A tryptophan in a loop marks one edge of this site on the PLAT domain of human polycystin-1. Beside it run strands bearing leucines and isoleucines, bordered by charged residues.

The target sequence: FKYEILVKTGWGRGSGTTAHVGIMLYGVDSRSGHRHLDGDRAFHRNSLDIFRIATPHSLGSVWKIRVWHDNKGLSPAWFLQHVIVRDLQTARSAFFLVNDWLSVETEANGGLVEKE

The starting binder, a nanobody: QLQLQESGPGLVKPSETLSLTCTVSGGSVSTRYVAWGWIRQPPGKGLEWIGHILEGGLTFYNPSLENRVTISVDTSKNQFSLKLSSVTAADTAVYYCARNPFRGGRVNLDEPDYRGQGTLVTVSS

A model of the two together, with the target as the first chain:
Amino acid sequence: FKYEILVKTGWGRGSGTTAHVGIMLYGVDSRSGHRHLDGDRAFHRNSLDIFRIATPHSLGSVWKIRVWHDNKGLSPAWFLQHVIVRDLQTARSAFFLVNDWLSVETEANGGLVEKE
Amino acid sequence: QLQLQESGPGLVKPSETLSLTCTVSGGSVSTRYVAWGWIRQPPGKGLEWIGHILEGGLTFYNPSLENRVTISVDTSKNQFSLKLSSVTAADTAVYYCARNPFRGGRVNLDEPDYRGQGTLVTVSS
Repeated sequence: FKYEILVKTGWGRGSGTTAHVGIMLYGVDSRSGHRHLDGDRAFHRNSLDIFRIATPHSLGSVWKIRVWHDNKGLSPAWFLQHVIVRDLQTARSAFFLVNDWLSVETEANGGLVEKE
Repeated sequence: QLQLQESGPGLVKPSETLSLTCTVSGGSVSTRYVAWGWIRQPPGKGLEWIGHILEGGLTFYNPSLENRVTISVDTSKNQFSLKLSSVTAADTAVYYCARNPFRGGRVNLDEPDYRGQGTLVTVSS
């Protein structure tokens, strides 16, 4: 089963991250498990990044995500605007608004956020 | 050669809706893995991102504007449009339509590969 994950980084100065980003998708039928969103140069200010993952079973309707970063590199704090999960089998999309910092140093959300 | 051309009224009254259309020629508005969008430059200020739309209708708006902005596509006319409601003098700017390509699954929405010439929209009584 194929899913497309669209990640929008905030447009403001300093919103991007040098850290490695991971995600877990929570569906009504199953979970994706922990997945790395590879891209050493992804997550720049005002960028939209598209990732594709495959699961052995359908997740069903995706109702929750967990997003985190490992706080590595010179500028790890990250302003995450939102995440969209597209189920490529059903053409359904789930929208998750974050609109906040993922930063251990600022303590807003630490390096982790969960959204429904 | 891909070209983008803005069109619409140059003068809009306060509290009304600013409406612009971008006509795409030399390419298709249905092209996958590009973002079609709008940016503006108020007098004496830098460029401000307004929003973008992907094929399939997914939209991405500047949070400071998102409650007033709608971007849509008309595939039959090969056009996309901007509506900005409840305008004030602060919305006076040169408006540009733009295309941003995805490269390796990534796009920087500040760096279009094609941009229109721009059209001045003045909000005034």

All structures and binding effects here come from computation, not experiment. Numbering runs sequentially along each chain, not by an antibody scheme. Each mutant is built on and compared with the best design so far, the reference. Substitutions are always in the binder.

## Position 109

Leu109 in CDR3 rests against target Lys8 and shares a backbone hydrogen bond with target Asn46. What does Leu109 to Phe do?

The modelled interaction gets much stronger, and this mutant becomes the reference. Phenylalanine keeps both contacts and also reaches target Leu48. The larger ring probably covers more hydrophobic surface, although binder Leu54 and Phe102 ease off that leucine.

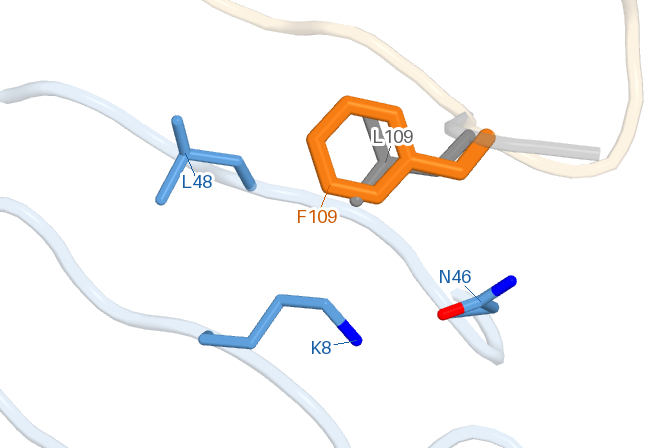
Leu109 to Phe, with the old side chain gray, the new one orange, and target Lys8, Asn46 and Leu48 blue. Dashes in these pictures mark polar contacts in a single prediction; the description keeps to bonds found in a majority of the models.

## Position 58

Leu58 in CDR2 leans on target Ile84. Does a change as small as Leu58 to Ile matter?

It is expected to hurt badly, and is dropped. No reliable binding arrangement emerges, so contacts cannot explain why.

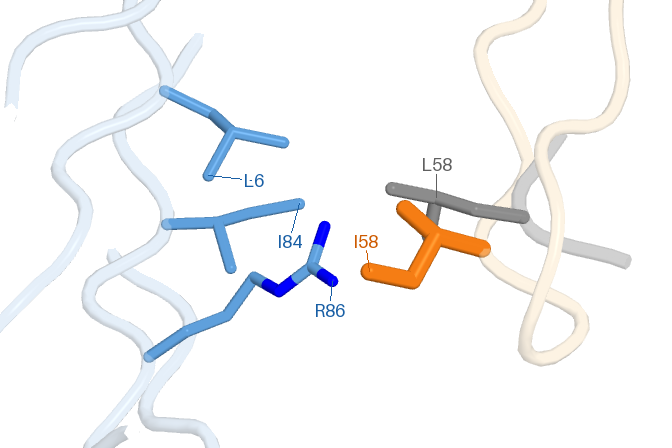
Leu58 to Ile beside target Leu6, Ile84 and Arg86.

## A polar residue at 109

Phe109 touches target Lys8 and Leu48 while its backbone bonds to Asn46. How does Phe109 to Asn fare?

The modelled interaction gets far weaker, so phenylalanine stays. The binder's placement becomes uncertain, plausibly because a small amide cannot replace the ring's hydrophobic packing.

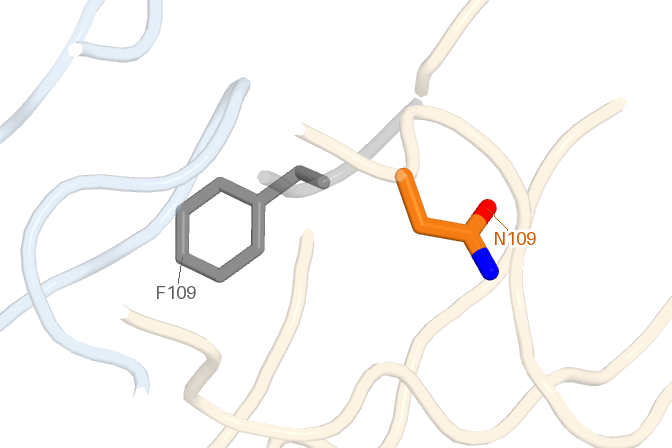
Phe109 to Asn, with the old binder overlaid on the new pose.

## Position 105

Gly105 in CDR3 pairs its backbone with that of target Ile50. What follows from Gly105 to Val?

The substitution is expected to hurt greatly and is discarded. The complex has no dependable geometry. Valine may crowd the pairing or resist a backbone shape that glycine adopts easily.

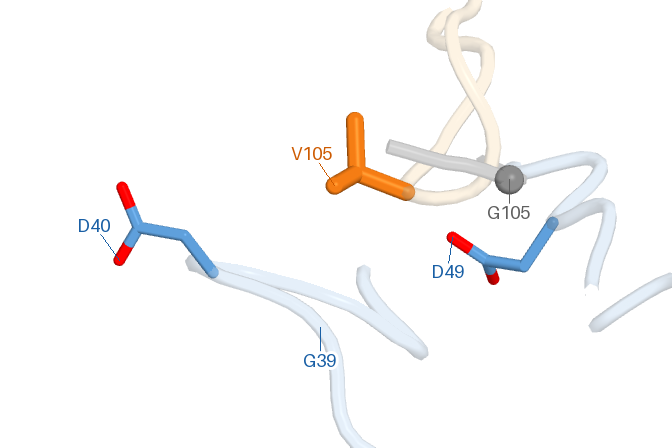
Gly105 to Val near target Gly39, Asp40 and Asp49, with the old binder overlaid on the new pose.

## Position 54

Leu54 in CDR2 only grazes target Leu48. What happens with Leu54 to Phe?

The modelled interaction becomes much weaker, and the reference stands. With no trustworthy placement to inspect, the cause remains open.

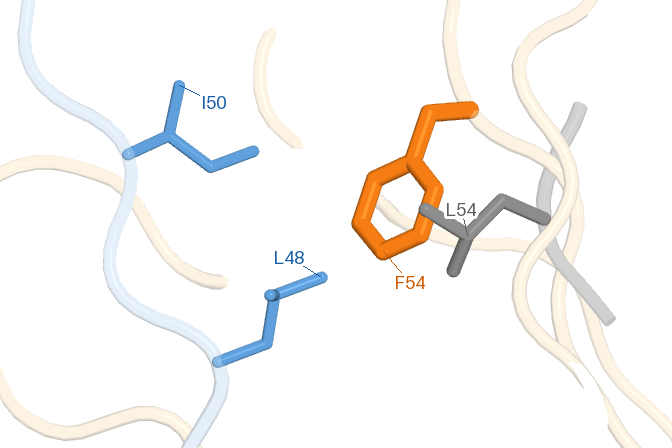
Leu54 to Phe beside target Leu48 and Ile50.

## Position 102

Phe102 in CDR3 lies against target Ile50. Does Phe102 to Leu help or hurt?

It is expected to help, and is carried forward. Leucine still meets Ile50, while binder Arg106 loses some packing against target Asp49. The smaller side chain may fit more easily, but the contacts show no clear cause.

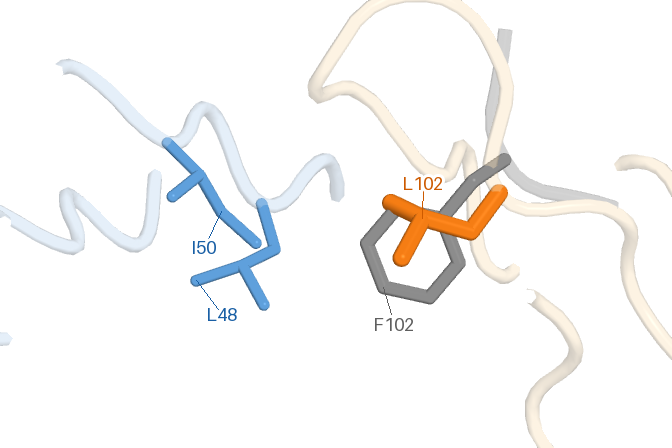
Phe102 to Leu beside target Leu48 and Ile50.

## Positions 54, 107 and 112

Leu54 skims target Leu48. In CDR3, Val107 holds that residue through packing and a backbone hydrogen bond, while Pro112 has no lasting target contact. What do Leu54 to Phe, Val107 to Ile and Pro112 to Tyr do together?

The modelled interaction is about unchanged, so none is kept. Phe54 reaches target Leu6, Leu48 and Ile50, Ile107 retains only the backbone bond, and Tyr112 finds no steady partner. Binder Tyr33 gains a hydrogen bond to target Glu4, but bonds to target Trp11 and Asp40 disappear, perhaps cancelling the gains.

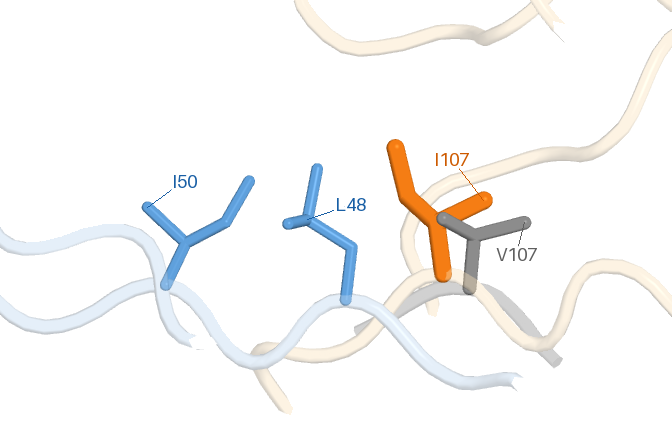
Val107 to Ile in the triple mutant, beside target Leu48 and Ile50.

## Position 107

Val107 meets target Leu48 with both side chain and backbone. What does Val107 to Ile do alone?

Predicted binding hardly moves, and the reference keeps valine. The backbone bond survives without the packing, and binder Tyr33 again reaches target Glu4. Contacts with target Asp40, Ala42 and Gln81 fade, suggesting an even trade.

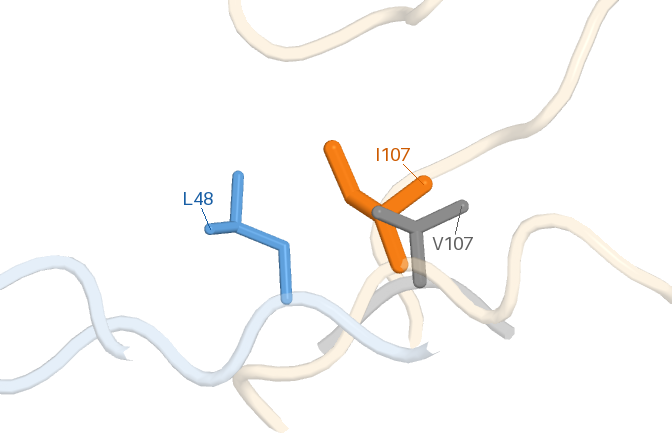
Val107 to Ile beside target Leu48.

## Position 106

Arg106 in CDR3 forms a salt bridge with target Asp49, bonds to the backbone of Asp40 and touches Ala42. How does Arg106 to Tyr compare?

The modelled interaction gets far weaker, so arginine remains. Tyrosine lies against target Arg41, His44 and Ser47 and hydrogen bonds to the serine. These contacts apparently cannot replace a positive charge near the target's aspartates.

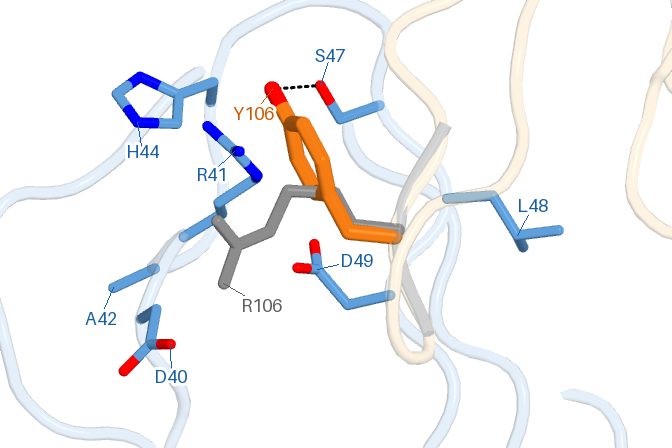
Arg106 to Tyr among target Asp40, Arg41, Ala42, His44, Ser47, Leu48 and Asp49.

## Positions 55, 58 and 107

Glu55 in CDR2 has no steady partner, Leu58 touches target Ile84, and Val107 holds target Leu48. What comes of combining Glu55 to Tyr, Leu58 to Ile and Val107 to Ile?

The set is expected to make little difference and is not kept. Tyr55 stays unengaged, Ile58 brushes target Leu6, Ile84 and Arg86, and Ile107 keeps just its backbone bond. Ile58 is tolerated here, so its effect seems to depend on the surrounding sequence.

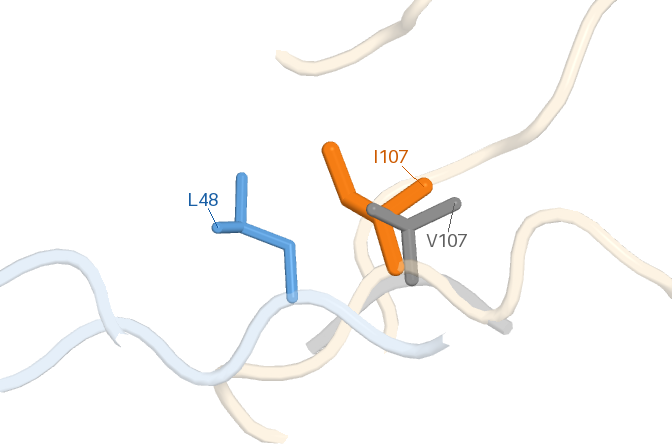
Val107 to Ile in this combination, beside target Leu48.

## A ring at 105

Gly105 offers target Ile50 only a backbone hydrogen bond. What is the effect of Gly105 to Phe?

The modelled interaction gets weaker, and glycine stays. The bond persists and the ring rests on Ile50, but binder Val107 loses its packing against target Leu48. As with valine, a side chain here may strain the loop.

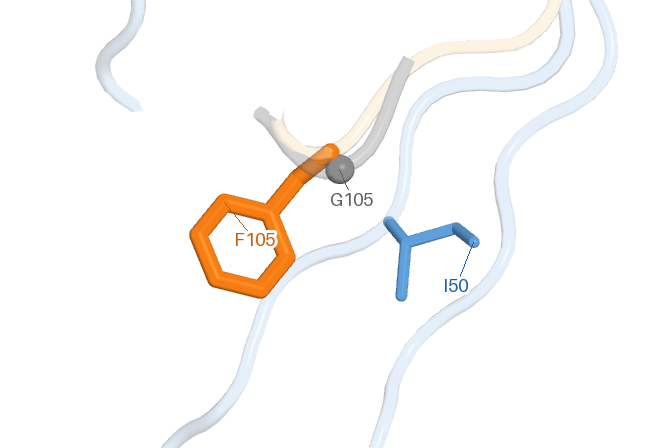
Gly105 to Phe beside target Ile50.

## Position 109 revisited

With Leu102 in the binder, Phe109 nestles against target Lys8, Asn46 and Leu48. Does Phe109 to Asn behave differently now?

Again it is expected to hurt severely and is set aside. No convincing complex forms in the model, consistent with a need for hydrophobic bulk here.

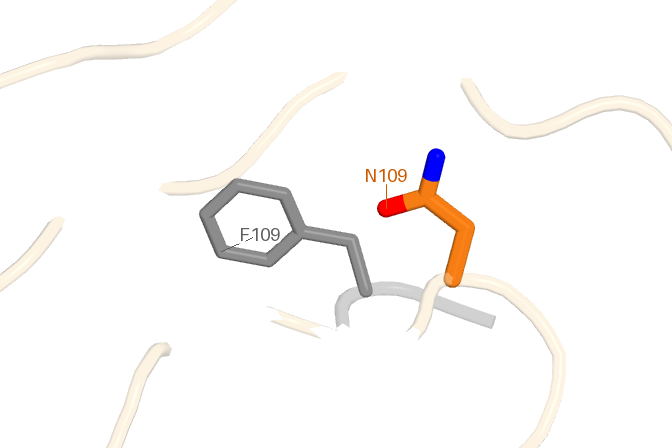
Phe109 to Asn, with the old binder superimposed on the new pose.

## Positions 106, 107 and 109

Arg106 pairs with target Asp49, while Val107 and Phe109 both touch target Leu48. Where do Arg106 to Lys, Val107 to Phe and Phe109 to Trp lead?

The modelled interaction is much weaker, leaving the reference unchanged. The binder cannot be placed reliably. Two enlarged side chains might crowd the strand, but no single substitution can be blamed.

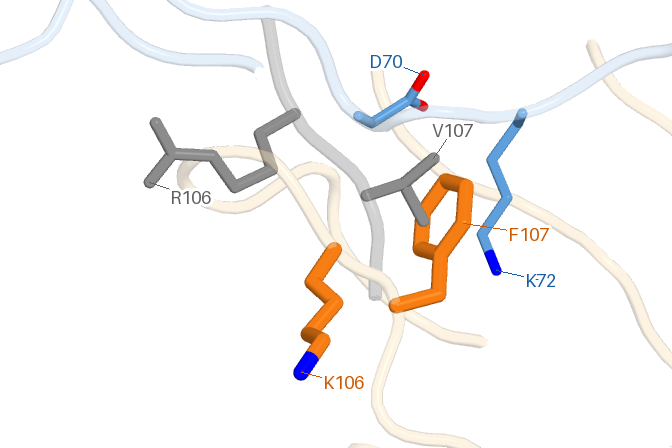
Arg106 to Lys and Val107 to Phe near target Asp70 and Lys72, with the old binder overlaid on the new pose.

## Positions 54, 58 and 107

Leu54 grazes target Leu48, Val107 holds it, and Leu58 meets target Ile84. What about Leu54 to Phe, Leu58 to Ile and Val107 to Ile together?

The modelled interaction gets slightly stronger, making this the reference. Phe54 covers target Leu6 and Leu48, Ile58 meets Ile84, and Ile107 keeps the backbone bond. Binder Tyr33 gains target Glu4, while hydrogen bonds to target Trp11 and Gln81 are lost. None of the three was predicted to help alone, so the small gain may reflect their joint fit.

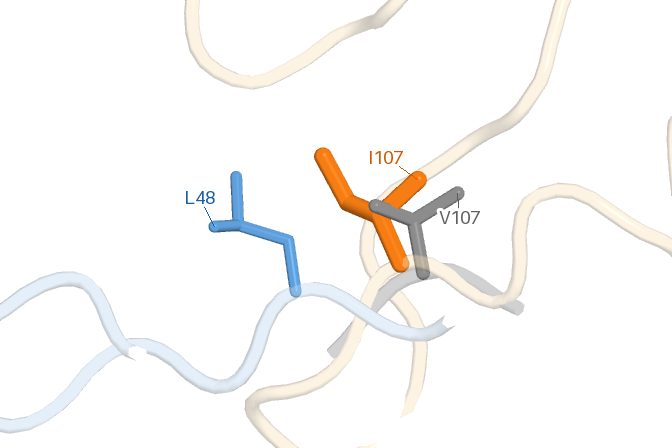
Val107 to Ile, one of three substitutions, beside target Leu48.

## Positions 55, 107 and 109

Glu55 now forms a salt bridge with target Arg86, Ile107 bonds to target Leu48, and Phe109 covers target Lys8, Asn46 and Leu48. How do Glu55 to Asp, Ile107 to His and Phe109 to Thr fare?

Together they are expected to hurt greatly, and are dropped. The binding geometry is unresolved. Losing the ring at 109 is a plausible cause, though this mutant does not isolate it.

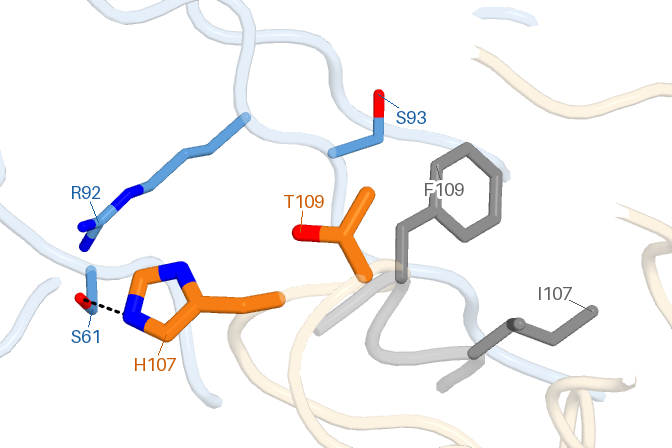
Ile107 to His and Phe109 to Thr near target Ser61, Arg92 and Ser93, with the old binder overlaid on the new pose.

## What the target wants

The best design carries Phe54, Ile58, Leu102, Ile107 and Phe109, and its modelled interaction is far stronger than the starting binder's.

Its sequence: QLQLQESGPGLVKPSETLSLTCTVSGGSVSTRYVAWGWIRQPPGKGLEWIGHIFEGGITFYNPSLENRVTISVDTSKNQFSLKLSSVTAADTAVYYCARNPLRGGRINFDEPDYRGQGTLVTVSS

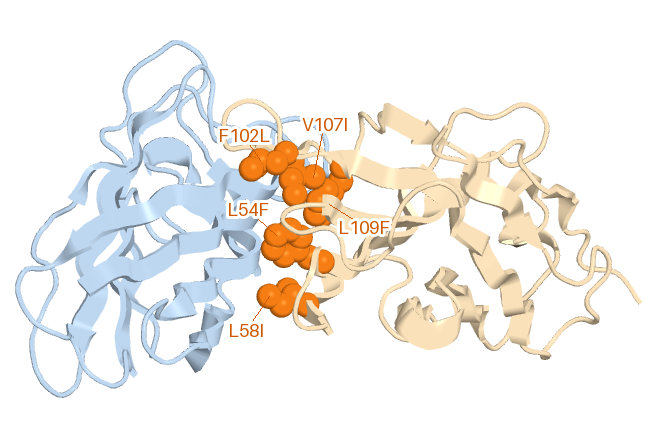
The final complex, with the target pale blue, the binder pale orange and the substituted side chains as orange spheres.

The predictions favor a CDR3 that runs along the target's strand, with binder positions 105, 107 and 109 bonding to the backbones of target Ile50, Leu48 and Asn46. They prefer glycine at 105, arginine at 106 near target Asp49, valine or isoleucine at 107, leucine over phenylalanine at 102 and, above all, phenylalanine at 109.

Alongside, binder Phe54, Ile58 and Phe60 cover the hydrophobic patch of target Leu6, Leu48 and Ile84. Binder Trp49 meets target Trp11, and binder Glu55 and Asp110 pair with target Arg86 and Arg45, though these contacts are not tested individually.

The predictions disfavor a small polar residue at 109, bulk at 105 and tyrosine at 106. Substitutions at 54 and 58 are best judged in combination, since each is expected to hurt badly where tried alone.